The target is a DUF6287 domain-containing protein from Streptococcus, possibly a single domain of it: MASEQTSSGDLNIDQILNGDYTSLAGTWKNGRGQTFEFSDEGMLEGMNISSPRESSYGTVTLACGAANGAPGGFAIEVYPTGVKNPKGDHSDSSQTRLIAGQQFIDFPAEAYYYRE

The starting binder is an antibody Fv: VH: QVQLQQSGAELAKPGASVNLSCKASGYTLPNTADHWVKQRPGQGLEWIGYINIDNGYTSYNQQFKDKATLTADKSSSTAYMQLSRLTYEDSSVYYCARHTWDPEDFFSGMDVWGTGTTVTVSS VL: DVLMTQIPLSLPVSLGDQASISCRSSQNLLNLYGFNYIEWYLQKPGQSPKLLIYKLFTRASGVPDRFSGSGSGTDFTLKISRVEAEDLGVYYCFQLSQPPFTFGSGTKLEIK

The site combines a target loop, A67 to G73, with neighbouring strand residues such as F36, R53 and F74 and the loop residues Q102 and Q103. Binder residues carry H: or L: for the heavy or light chain, target residues have no prefix, and numbering is sequential along each chain. All structures and outcomes here are computed predictions, untested by experiment. Each trial modifies the parent sequence, the best design up to that point.

Trial 1 is L:G34N+L:T58N. The CDR-L1 glycine grazes Q34, and the CDR-L2 threonine has no lasting contact. The pair scores below the parent sequence. The complex cannot be modelled reliably, and either replacement could be responsible.

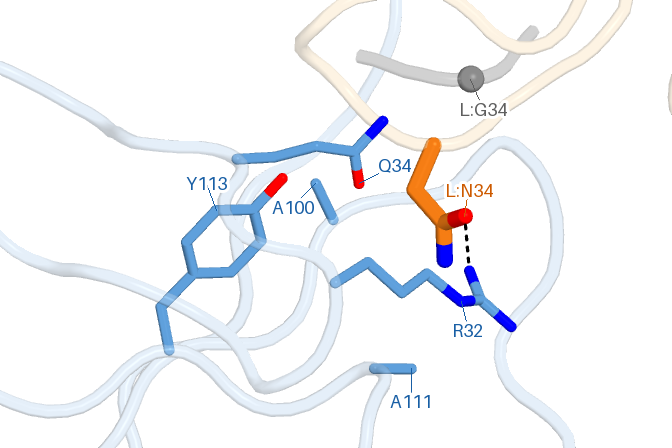
L:G34N near R32, Q34 and A100, with the old side chain gray, the new one orange and target residues blue. Throughout, dashed lines are the polar contacts of just the one model drawn; some don't hold up in repeat predictions, and the text doesn't count them.

Trial 2 combines H:A33T+L:F101Y. The CDR-H1 alanine brushes G69, while the CDR-L3 phenylalanine rests against P71. This design scores above the parent sequence and replaces it. L:Y101 keeps the ring against the proline, H:T33 lightly reaches G69 and P71, and H:N52 gains a hydrogen bond to the G69 backbone. A closer fit around the loop may explain the gain, though neither replacement is isolated.

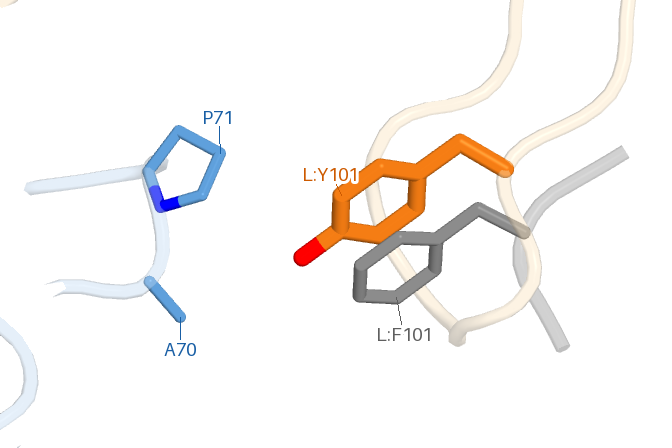
L:F101Y beside A70 and P71.

Trial 3, H:N55Y+L:L32I, changes a CDR-H2 asparagine that skims N68 and G69 and a CDR-L1 leucine that skims Q34. The result scores below the parent sequence. Its binding mode is uncertain, and the slight original contacts do not explain why.

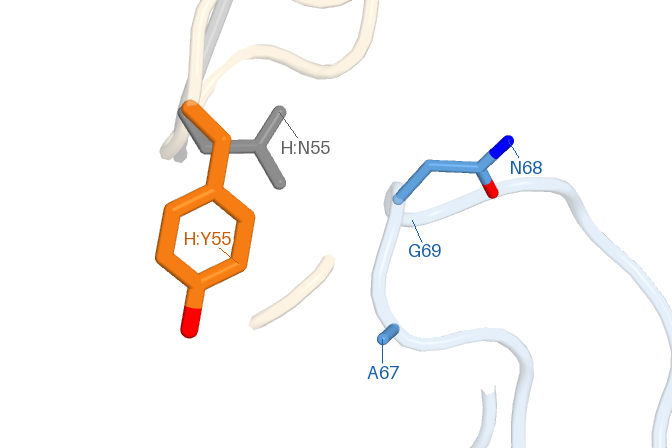
H:N55Y near A67, N68 and G69.

Trial 4 tries L:L32I+L:Y101R, replacing the same leucine near Q34 and the tyrosine against P71. It scores far below the parent sequence, with no dependable model of the complex. Proline stacks well with aromatic rings, so a flexible, charged arginine is plausibly a poor substitute, although L:L32I may contribute.

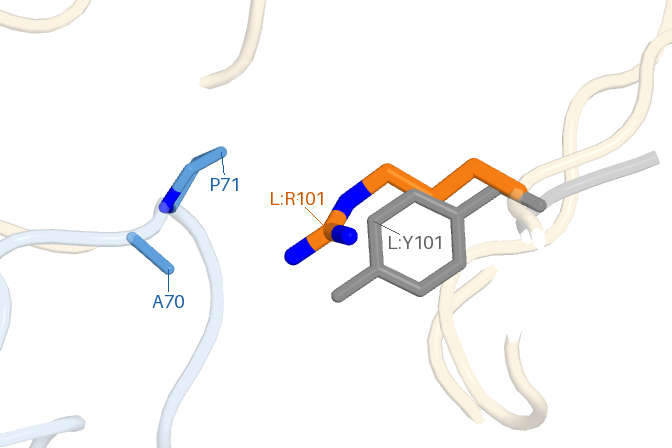
L:Y101R beside A70 and P71.

Trial 5 makes L:G34N alone, at the glycine that grazes Q34. The design scores below the parent sequence and has no trustworthy placement. Glycine permits unusually tight backbone geometry, and with its present neighbours this loop may lack room for asparagine.

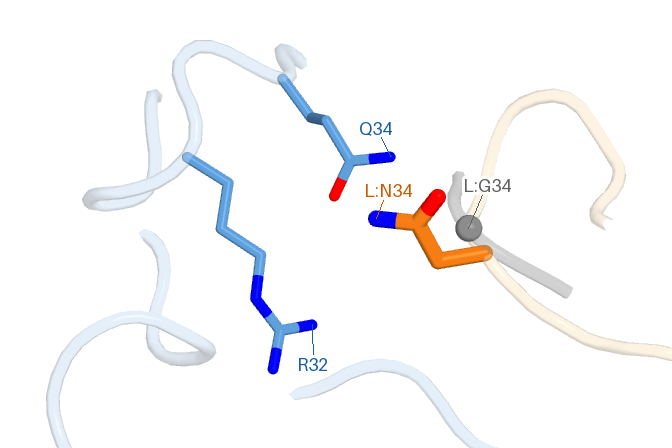
L:G34N near R32 and Q34.

Trial 6, L:Y33H+L:Y37F, changes two CDR-L1 tyrosines. L:Y33 lies against F36 and F74, while L:Y37 covers G72 and G73 and hydrogen-bonds to the G73 backbone. The variant scores far below the parent sequence, and its docking is unresolved. Histidine offers a smaller, more polar ring to the target's phenylalanines, and phenylalanine lacks tyrosine's hydroxyl. Either loss could matter.

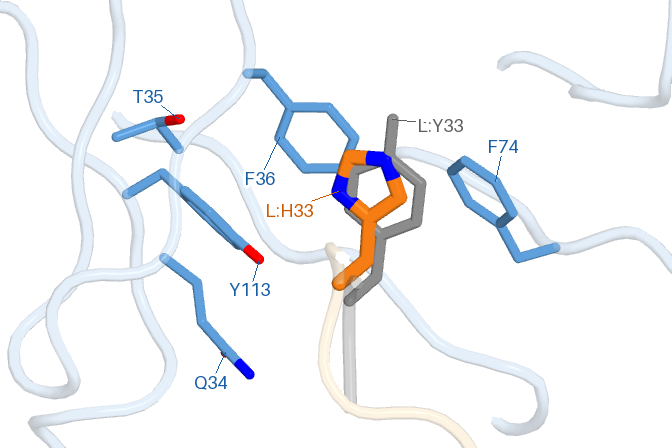
L:Y33H near Q34, F36 and F74.

In trial 7, H:T33Y replaces the threonine lightly touching G69 and P71. It scores below the parent sequence. No reliable structure emerges, but since alanine and threonine both fit here, tyrosine is probably too bulky so close to the target loop.

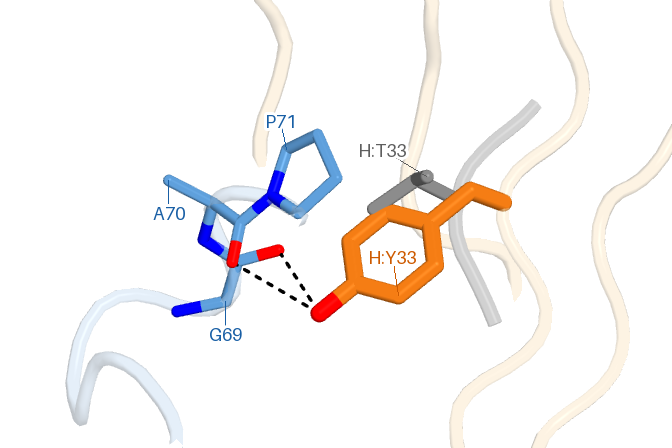
H:T33Y beside G69, A70 and P71.

Trial 8 is H:F106Q+H:F107Y+L:Y37M. In CDR-H3, H:F106 contacts T61 and A75 and H:F107 lies over G72 and G73, where L:Y37 also sits and bonds to the G73 backbone. Together they score below the parent sequence, leaving the binding mode unclear. Losing the nonpolar ring at H:106 may hurt, but the three effects cannot be separated.

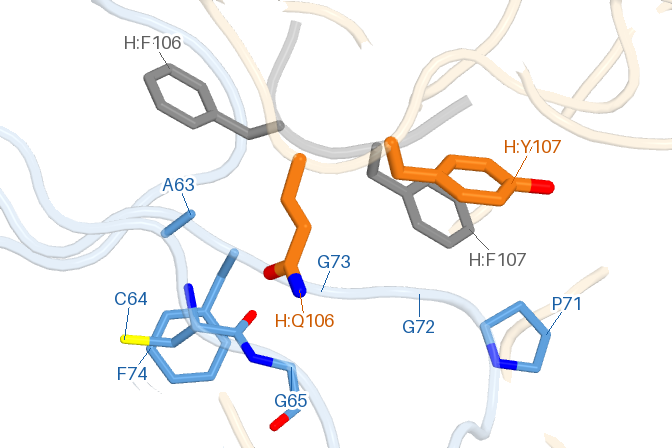
H:F106Q and H:F107Y near A63, P71, G72, G73 and F74.

Trial 9 makes H:N52L+L:G34H+L:F35V. H:N52 bonds to the G69 backbone, L:G34 grazes Q34, and L:F35 spans F74, A100, G101 and Q102. This combination scores far below the parent sequence, without a credible complex. Leucine cannot make the asparagine's hydrogen bond and histidine may crowd CDR-L1, but no single cause is established.

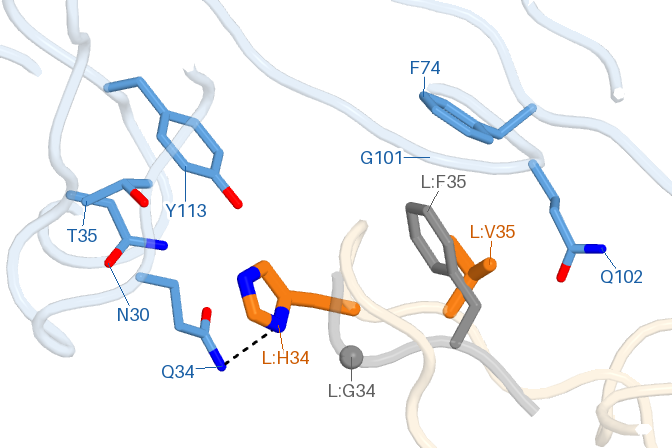
L:F35V and L:G34H near Q34, F74, G101 and Q102.

Trial 10 tests L:T58N alone, at the CDR-L2 threonine that has no regular contact with the target. It scores above the parent sequence and is kept. The asparagine touches Q103 and hydrogen-bonds to it, probably because its amide reaches farther than threonine's hydroxyl. Elsewhere H:T33 settles against P71, H:W101 against G73 and H:P103 against A63, while H:F107 leaves G72. In hindsight, L:G34N is the likelier culprit in trial 1.

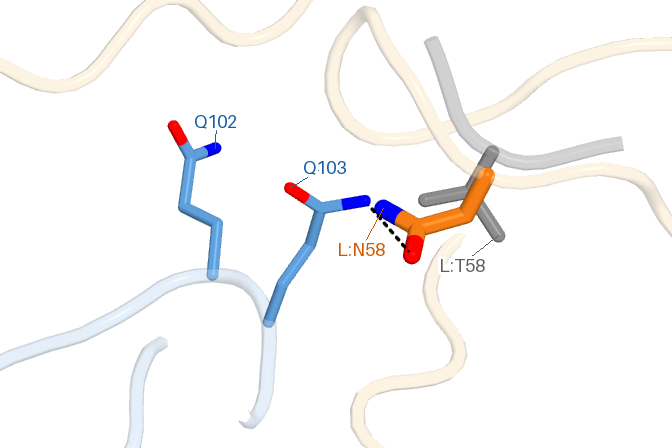
L:T58N beside Q102 and Q103.

Trial 11, H:Y50N+L:F57W, replaces a CDR-H2 tyrosine against A70 and P71 and a CDR-L2 phenylalanine against Q103. The pair scores far below the parent sequence, and its position on the target is doubtful. Asparagine may leave the loop uncovered, or tryptophan may be too large beside Q103.

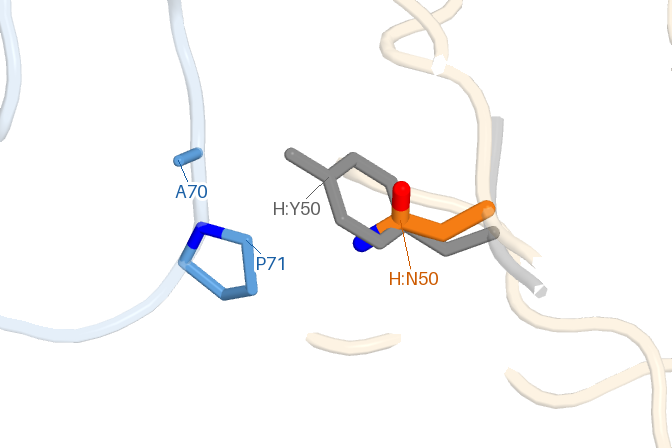
H:Y50N beside A70 and P71.

Trial 12 is H:S108D, at a CDR-H3 serine in marginal contact with G72. The design scores above the parent sequence and is carried forward. The aspartate sits against G72 and hydrogen-bonds to the backbone of G72 and G73. Glycines leave their backbone NH groups accessible, which likely suits a carboxylate. H:W101 also reaches F74, H:F106 contacts T61, and H:E104 gains a backbone bond with R53. These gains appear to outweigh H:T33 and H:Y50 leaving P71 and H:N52 losing its G69 bond.

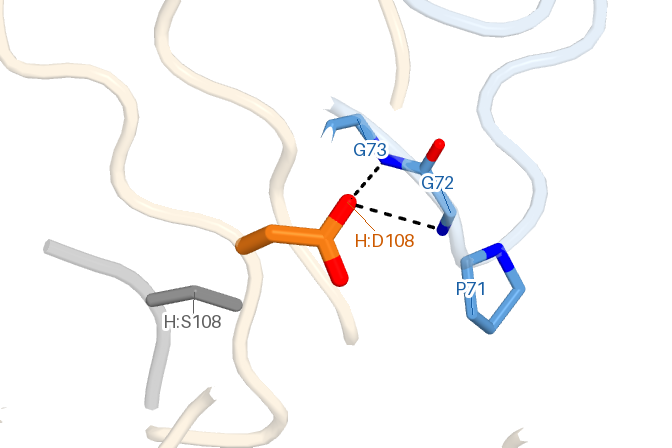
H:S108D beside P71, G72 and G73.

Trial 13 combines H:N55K+L:F35V+L:Y37N. H:N55 brushes N68, L:F35 spans F74 and A100 to Q102, and L:Y37 covers G72 and G73, bonding to the backbone of both. The variant scores above the parent sequence, and all three replacements stay. Yet H:K55 has no persistent contact, L:V35 keeps only F74 and Q102, and L:N37 just skims P71 and G72. The gains lie elsewhere: L:Y33 reaches M47 and forms a backbone-to-backbone bond with G101, and H:F106 meets F74, although H:W101 leaves F74 and L:K55 stops resting on Q102. Smaller side chains may let CDR-L1 settle closer, with H:D108 already satisfying the glycine backbone.

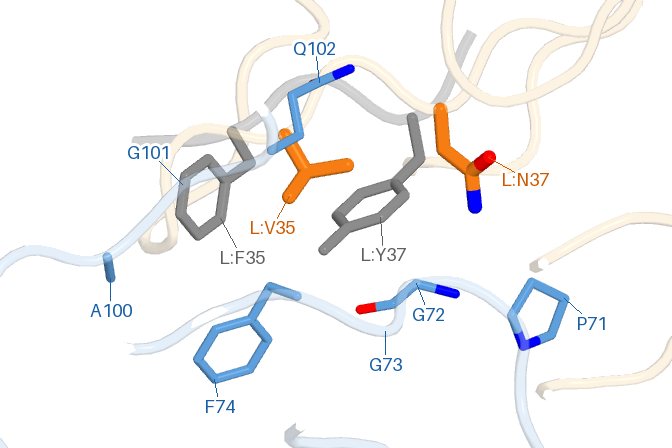
L:F35V and L:Y37N near G72, G73, F74 and Q102.

Trial 14 is H:Y57D+L:G34N. The CDR-H2 tyrosine leans on N68, and the glycine now lies loosely by G101 and Q102. The pair scores above the parent sequence and succeeds it. H:D57 keeps the N68 contact and adds a hydrogen bond, while L:N34 bonds to the A100 backbone. H:T33 gains a bond to the G69 backbone and H:K55 meets N68, as H:F106 leaves T61 and A63. The remodelled CDR-L1 may now accommodate the asparagine that hurt in trial 5, though H:Y57D could account for the gain.

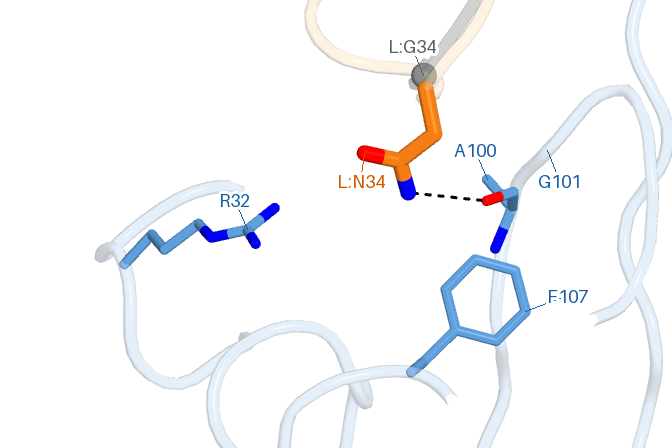
L:G34N near R32, A100 and G101.

Trial 15 makes H:T58I+H:G109N+L:L32K. Neither heavy-chain residue contacts the target consistently, and the leucine grazes Q34 and Y113. The result scores below the parent sequence. H:I58 and H:N109 stay out of contact, and L:K32 adds only a light touch on T35. H:N31 bonds to the A67 backbone and H:F106 reaches T61 and L62, but the H:T33 bond to G69, the H:E104 bond to S51 and the H:K55 contact with N68 disappear. The cost is probably indirect, through shifted loops.

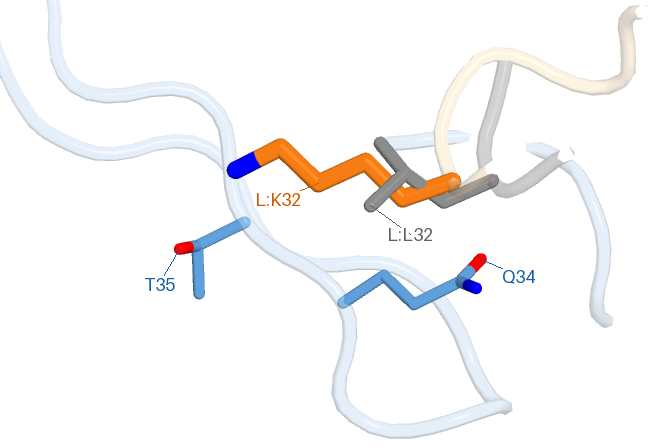
L:L32K near Q34 and T35.

Trial 16 is H:D57V+L:Y33L. The aspartate hydrogen-bonds to N68, and the tyrosine lies against F36, M47 and F74 with its backbone bonded to G101. This design scores far below the parent sequence. Valine touches N68 but cannot bond to it, and leucine keeps F36 and F74 but loses M47 and G101. L:N34 gains a bond to R32 and H:F106 shifts from F74 to T61 and A63, while the bonds of H:T33 to G69 and L:K55 to Q102 go. Both replacements give up interactions, so both may contribute.

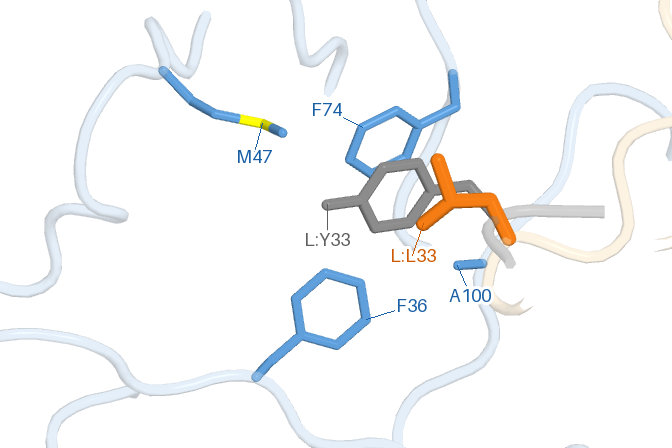
L:Y33L beside F36, M47 and F74.

The best design is that of trial 14, which scores far above the start and has a confidently predicted interface. It carries H:A33T+H:N55K+H:Y57D+H:S108D and L:G34N+L:F35V+L:Y37N+L:T58N+L:F101Y.

Its sequence is: VH: QVQLQQSGAELAKPGASVNLSCKASGYTLPNTTDHWVKQRPGQGLEWIGYINIDKGDTSYNQQFKDKATLTADKSSSTAYMQLSRLTYEDSSVYYCARHTWDPEDFFDGMDVWGTGTTVTVSS VL: DVLMTQIPLSLPVSLGDQASISCRSSQNLLNLYNVNNIEWYLQKPGQSPKLLIYKLFNRASGVPDRFSGSGSGTDFTLKISRVEAEDLGVYYCFQLSQPPYTFGSGTKLEIK

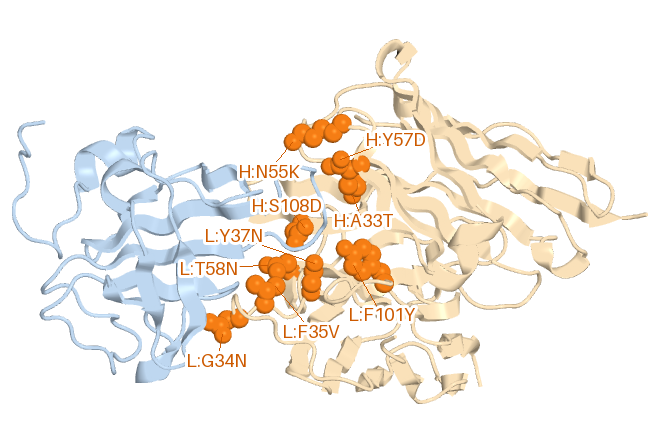
The final complex, with the target pale blue, the binder pale orange and side chains that differ from the start as orange spheres.

The predictions favor a binder that surrounds A70 and P71 with rings, notably H:Y50 and L:Y101, and supplies polar partners to the rest of that loop. These are a small threonine at H:33 for G69, H:N52 and H:D57 for N68, and aspartate at H:108 for the G72 and G73 backbone. The nonpolar strand surface suits large aromatics: L:Y33 on F36, M47 and F74, H:F106 on F74 and A75, and H:W101 on A63 to G65. H:E104 provides a salt bridge to R53, and L:F57 covers Q102 and Q103. Asparagine at L:58 helps on its own, although its Q103 bond is not evident in the final model.

Compact residues at L:35 and L:37 and asparagine at L:34 are favored only in context, having also appeared in lower-scoring designs before H:D108 was present. The predictions argue against bulk at H:33 and, less firmly because those replacements came in groups, against giving up the aromatics at L:33, L:101, H:50 and H:106 or putting nonpolar side chains at H:52 and H:57.